Designing a nanobody against a Paraburkholderia LysR-type domain

Target, an HTH lysR-type domain-containing protein from Paraburkholderia: MDQFKEVELFIEVAESGNISRAAEALDLSISAASRYLAAIEARLGVQLIRCNTRSLFLTEAGAEFHRRCKSVLTDLREAEAVAKKL

Starting nanobody (VHH): QVQLQESGGGLVQPGGSLRLSCAASGSISFLSPVGWYRQPPGKQREWVATIRGYEPPEYADSVKGRFAISRDNAKNTVYLQMNDLKPEDTAVYYCNAKTRRGESWGQGTQVTVSS

Folding the sequences together gives this model.
């Protein structure tokens, strides 16, 4: 299982609030997207995303993981920008 | 394939404001760059603003402080708030998205700034 694809899908779900939209954005089937979410949650041993009948939202662990993923992606983009200027 | 549709253009007096909208037919990754370009009469299309993931929005020097780009991922919509409009802002404004599947453009919306 591609750990980067799992993280990317999680970010898309967190930002869109919708698994179906996240799957479409990454050119995945809904079933594949669901498996990526299950895989990352199993690997981490925690639930990141919770659905009720009205909405999808992040758990406490999910919110913290999302915050950390934002920081990682920001740093990566910054490293790439610095490299391009050298 | 993502289709983009601009709206919100019109005729406005100098110093006025308009808000442009760009609605996408499908989901665009939050991390993909989405932006606005414009083509003034008789001139080449030029870049205006870009929004991408968590990065700060970027603007052409000619519009900094007057224009603001924003994104509503739940609505698949990107906005361009244009304030303090000047006659040189007159152009057809195009929405652009650069995705894994390639680059998509909208059909454009006319903005005319005239007395």
């Amino acid at each position: 299982m591609d750990q980067f694809k799992e993280v990317e899908l999680f970010i898309e779900v967190a930002e869109s609030g919708n698994i179906s939209r996240a799957a479409e954005a990454l050119d995945l089937s809904i079933s594949a997207a669901s498996r990526y979410l299950a895989a990352i949650e199993a690997r981490l041993g925690v639930q990141l995303i919770r659905c009720n009948t009205r909405s999808l939202f992040l758990t406490e662990a999910g919110a913290e993981f999302h915050r950390r993923c934002k920081s990682v992606l920001t740093d990566l983009r910054e490293a790439e920008a610095v490299a391009k200027k050298l | 394939q993502v289709q983009l549709q601009e709206s919100g253009g019109g005729l406005v007096q100098p110093g006025g404001s308009l808000r442009l909208s760009c609605a996408a037919s499908g989901s665009i990754s939050f991390l993909s760059p989405v932006g606005w370009y414009r083509q003034p009469p008789g001139k080449q299309r030029e870049w205006v603003a870009t929004i991408r993931g968590y990065e700060p929005p970027e603007y052409a020097d000619s519009v900094k402080g007057r224009f603001a780009i924003s994104r509503d991922n739940a609505k698949n919509t990107v906005y361009l708030q244009m304030n303090d409009l000047k006659p040189e802002d007159t152009a057809v404004y195009y929405c652009n998205a650069k995705t894994r599947r390639g680059e998509s453009w909208g059909q454009g919306t006319q903005v005319t700034v005239s007395s």

The site is mostly helical. It includes the target's acidic E8, E12, E15, E24 and loop residue D27, basic R21, K70 and R77, nonpolar I11, A25, L26 and L73, and polar H66 and T74. The nanobody reaches it with all three CDR loops and a little framework. Residues are numbered sequentially along each chain, not by an antibody scheme. All structures and outcomes here come from computation, and no affinity has been measured.

1. What does F30D/R101K do to the starting design? The pair is predicted to diminish binding. Originally, F30 in CDR1 rests against target E15 and hydrogen-bonds through its backbone to E12, while R101 in CDR3 forms a salt bridge with target D27. The variant cannot be placed reliably. Aspartate may be repelled by the nearby glutamates, but the two mutations cannot be judged separately.

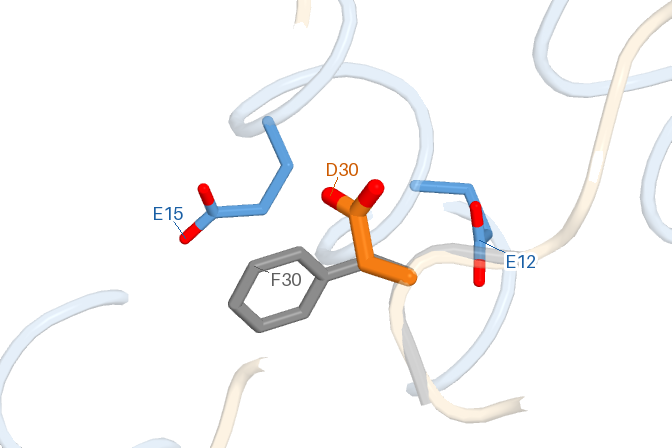
F30D near target E12 and E15, laid onto the earlier pose, with the old side chain gray, the new one orange and target residues blue. Dashes in these pictures mark polar contacts in a single prediction; the text counts only contacts that most of the models share.

2. How does F30H/Y54N fare? It is predicted to diminish binding, so the starting design stays. Y54 in CDR2 lies against target E15, K70 and L73 and hydrogen-bonds to E15 and H66. The variant's pose is uncertain, though trading two large rings for smaller, more polar groups plausibly weakens the packing.

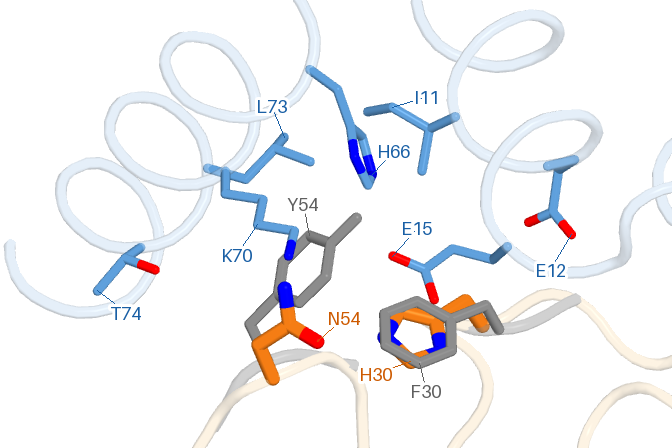
Y54N and F30H laid onto the earlier pose, near target I11, E12, E15, H66, K70 and L73.

3. What comes of G26L/S29A in CDR1? This variant is predicted to boost binding and becomes the best design so far. Leucine lies against target E24, which glycine only grazed. A29 gives up serine's hydrogen bond to target E12 and settles against A25. Nearby, binder S27 trades its contact with R21 for a backbone hydrogen bond to E24, while binder L31 gains contact with I11 and a backbone bond to E12. The loop appears better seated, through either mutation or both.

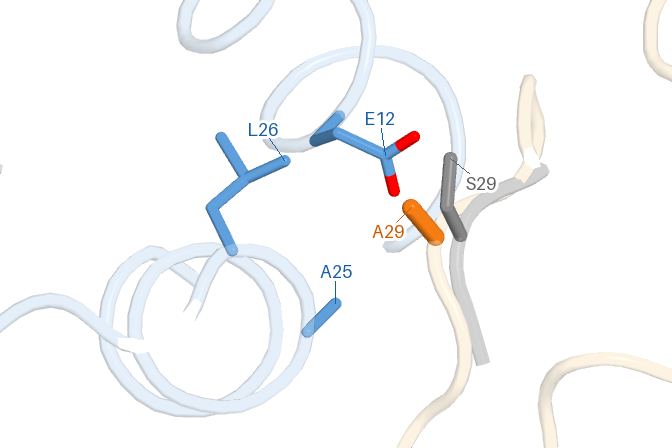
S29A with target E12, A25 and L26.

4. What happens at the same positions with L26N/A29T? The pair is predicted to diminish binding sharply. No dependable pose emerges to show what replaces the contacts with target E24 and A25. Asparagine offers less nonpolar surface than leucine, and branched threonine may crowd the space that alanine fits.

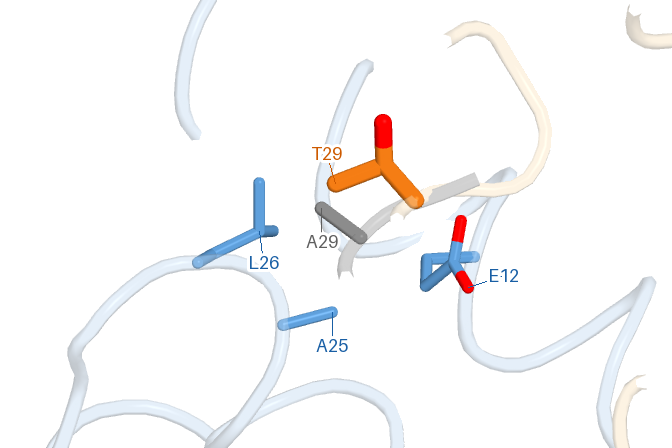
A29T with target E12, A25 and L26.

5. How does removing two hydroxyls with S27V/Y54F turn out? It is predicted to boost binding, and both mutations carry forward. V27 loses serine's side-chain hydrogen bond to target E24, but keeps the backbone bond and touches R21 as well as E24 and A25. F54 loses tyrosine's hydrogen bonds to E15 and H66 and nestles among I11, H66, K70 and L73. Nonpolar packing seems to outweigh the lost bonds, at least for the pair.

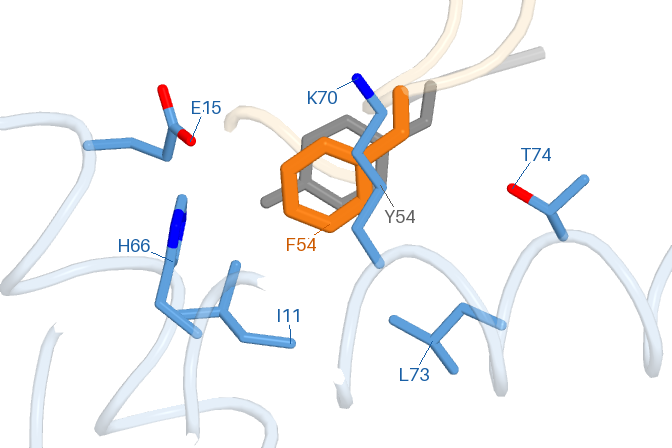
Y54F with target I11, E15, H66, K70 and L73.

6. What does the charge reversal R52E do in CDR2? This single mutation is predicted to boost binding and joins the best design so far. R52 put a positive charge near target R77, whereas E52 forms a salt bridge with it. Binder E55 loses its own bridge to R77, but replacing repulsion with attraction probably more than compensates.

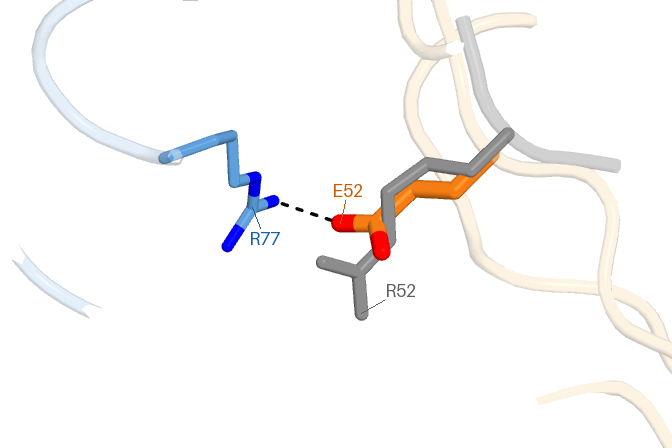
R52E with target R77.

7. What is the effect of F54Y/R100S? The variant is predicted to diminish binding greatly. The restored tyrosine touches target L73 and T74, leaving I11, H66 and K70 without regaining its old hydrogen bonds. In CDR3, R100 had a salt bridge with target E8 and lay against target L26, despite the like charge of nearby K5. Serine makes no lasting contact. Either loss could explain the result.

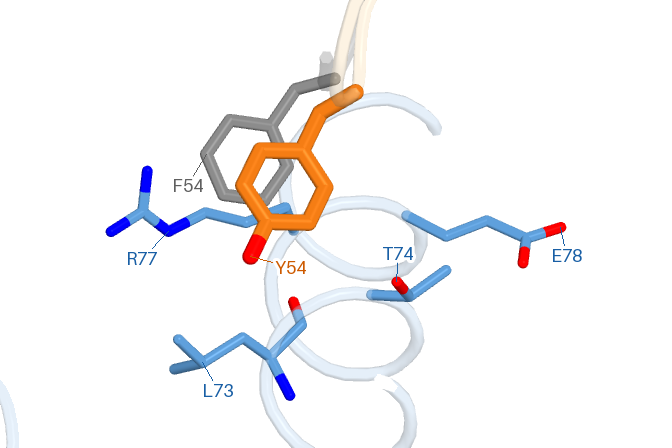
F54Y near target L73, T74, R77 and E78, with the old binder laid onto the new pose.

8. Where does A29V/L31H lead? It is predicted to diminish binding steeply, and the model finds no convincing placement. Before the change, A29 touches target A25, and L31 lies against I11 and L73. Valine may be too bulky for the first spot, or histidine too polar for the second.

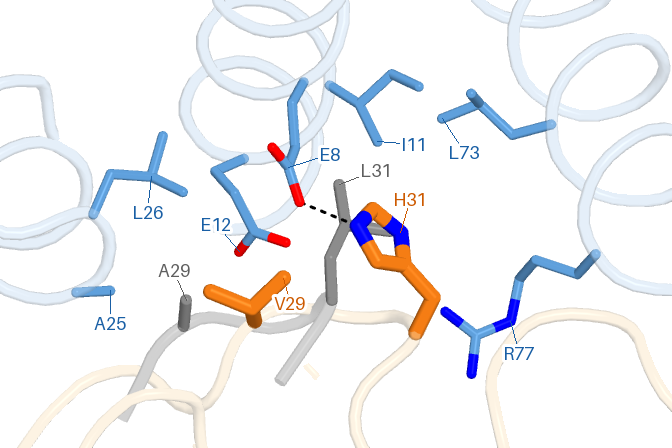
L31H and A29V with target E8, I11, E12, A25, L26 and L73.

9. How about F30R/E55Y? Together they are predicted to diminish binding severely, despite new contacts. R30 forms a salt bridge with target E15, and Y55 extends from R77 to L73 and T74, hydrogen-bonding to the L73 backbone. However, binder positions 30 and 31 both lose target I11, and F54 loses H66. The new polar bonds may not repay that lost packing.

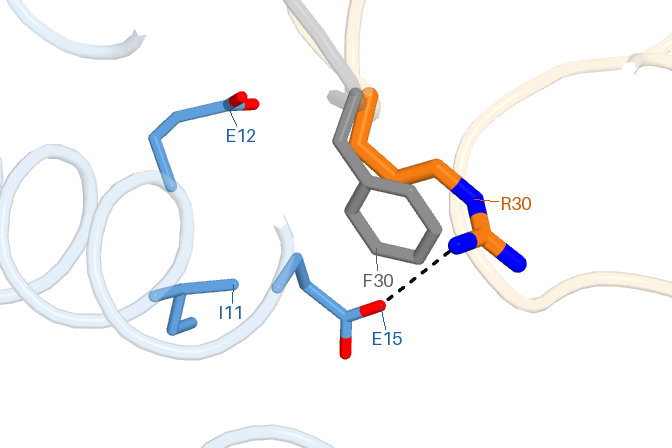
F30R with target I11, E12 and E15.

10. What follows from L31M/E55W? This variant is predicted to boost binding and becomes the best design so far. M31 keeps target I11 and the backbone bond to E12, but leaves L73. Where E55 touched only R77, W55 spreads across target L73, T74 and R77 and hydrogen-bonds to T74. Binder E58 gains a salt bridge with R77, while F30 loses I11 and F54 loses L73. The broad indole ring is a plausible source of the gain, though it is not tested alone.

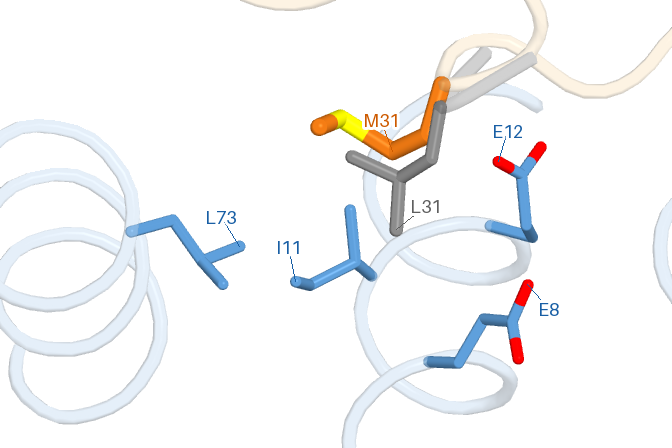
L31M with target E8, I11, E12 and L73.

11. What does M31G/R101S do? It is predicted to diminish binding dramatically, leaving no trustworthy pose. Glycine has no side chain to cover target I11 and may loosen CDR1. Serine cannot reproduce R101's salt bridge with target D27 and is probably too short for its hydrogen bond to the E24 backbone.

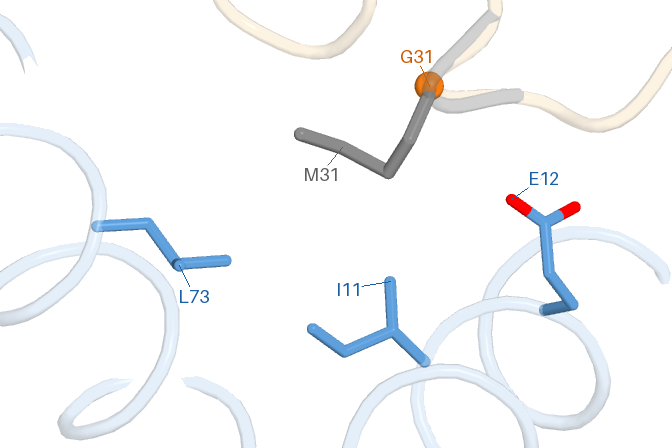
M31G laid onto the earlier pose, near target I11, E12 and L73.

12. How does E52P compare? On its own, it is predicted to diminish binding sharply. Proline touches target R77 but cannot form a salt bridge, and binder F54 shifts from I11 toward L73. Together with R52E, this suggests that position 52 needs a negative charge, although proline may also distort CDR2.

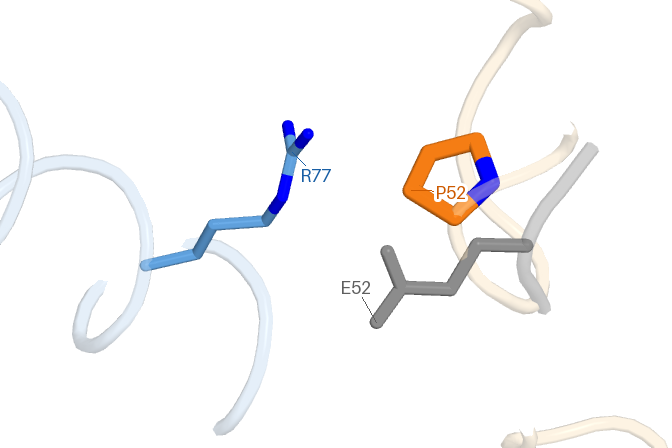
E52P with target R77.

13. What happens when V27S/A29S restores the original serines? The reversal is predicted to diminish binding greatly. S27 keeps valine's contacts and adds a hydrogen bond to target E24, while S29 bonds to E12 but leaves A25. Binder M31 loses both I11 and its backbone bond to E12. This mirrors variant 3, suggesting that serine at 29 competes with the backbone at 31 for target E12.

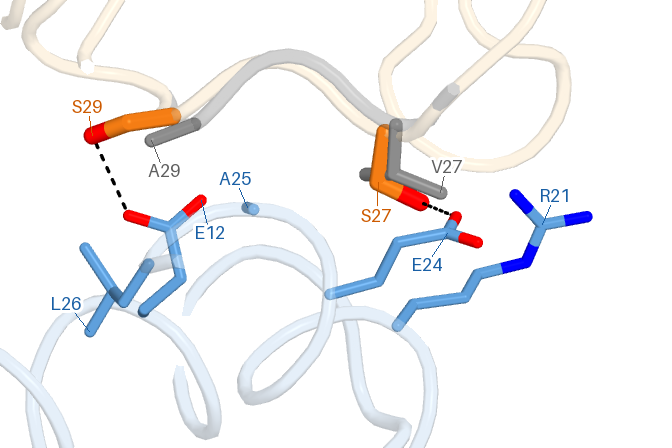
V27S and A29S with target E12, R21, E24, A25 and L26.

14. What is the result of F54I? This mutation alone is predicted to diminish binding steeply. Phenylalanine spans target I11, H66 and K70, whereas isoleucine reaches only K70, and binder M31 also loses I11. Being nonpolar is apparently not enough here, and the ring's reach and flat shape seem to matter.

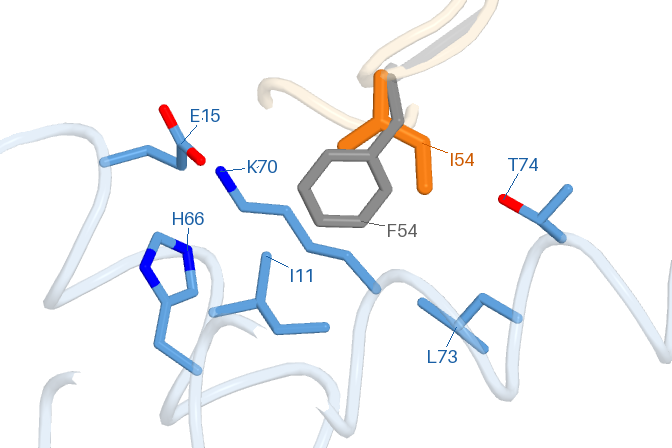
F54I with target I11, E15, H66, K70 and L73.

15. How does W55Y/R100G fare? It is predicted to diminish binding heavily. Y55 still covers target L73, T74 and R77, but the hydrogen bond to T74 goes, as does binder E58's salt bridge. G100 loses target E8 and L26. As in variant 7, removing R100 accompanies a large setback, but the second mutation prevents a firm attribution.

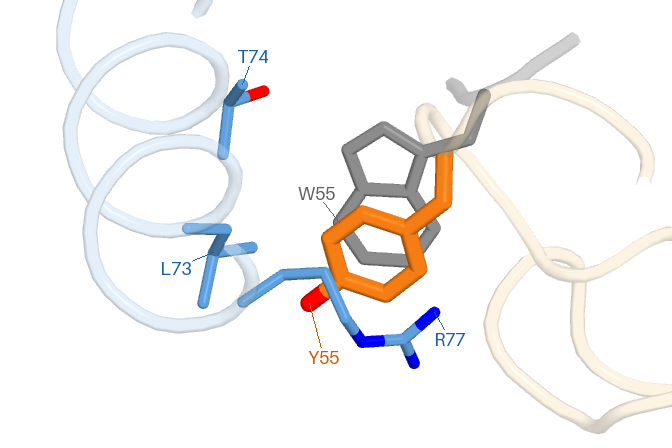
W55Y with target L73, T74 and R77.

16. What does F54I/E58I do? The pair is predicted to diminish binding sharply. I54 again keeps only target K70, I58 loses the salt bridge with R77 and makes no stable contact, and binder L26 leaves E24. Since F54I is very costly by itself, this says little about E58.

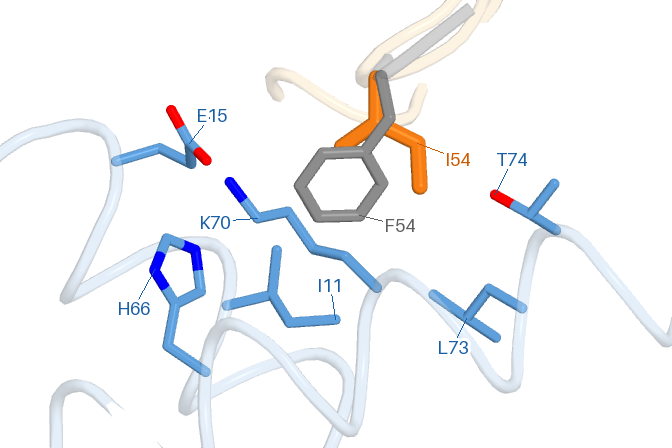
F54I with target I11, E15, H66, K70 and L73.

The best design overall is variant 10, carrying G26L/S27V/S29A/L31M/R52E/Y54F/E55W. It has a confidently modelled interface and is predicted to bind far better than the start.

Final sequence: QVQLQESGGGLVQPGGSLRLSCAASLVIAFMSPVGWYRQPPGKQREWVATIEGFWPPEYADSVKGRFAISRDNAKNTVYLQMNDLKPEDTAVYYCNAKTRRGESWGQGTQVTVSS

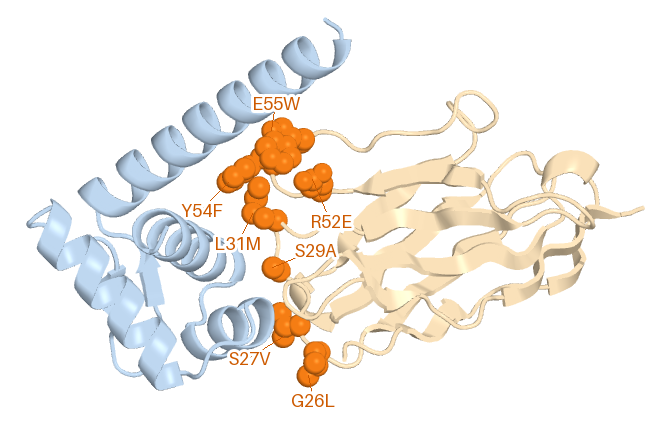
The final complex, with the target pale blue, the binder pale orange and side chains that differ from the start as orange spheres.

What does this target want from a binder? In CDR1, the predictions favor nonpolar side chains: leucine at 26 and valine at 27 along target E24, a small alanine at 29 against A25, phenylalanine at 30 against E15, and methionine or leucine at 31 against I11. The backbone at 30 and 31 supplies the hydrogen bonds to target E12. In CDR2, they favor phenylalanine at 54 among target I11, H66 and K70, tryptophan at 55 over L73 and T74, and glutamate at 52 facing R77, perhaps helped by binder E58. In CDR3, they favor keeping R100 and R101 for target E8 and D27.

The firmest evidence, from single mutations, argues against arginine or proline at 52 and isoleucine at 54. Paired mutations also warn against branched or polar residues at 29, charged ones at 30, shortening the CDR3 arginines, and trading nonpolar packing for extra polar bonds.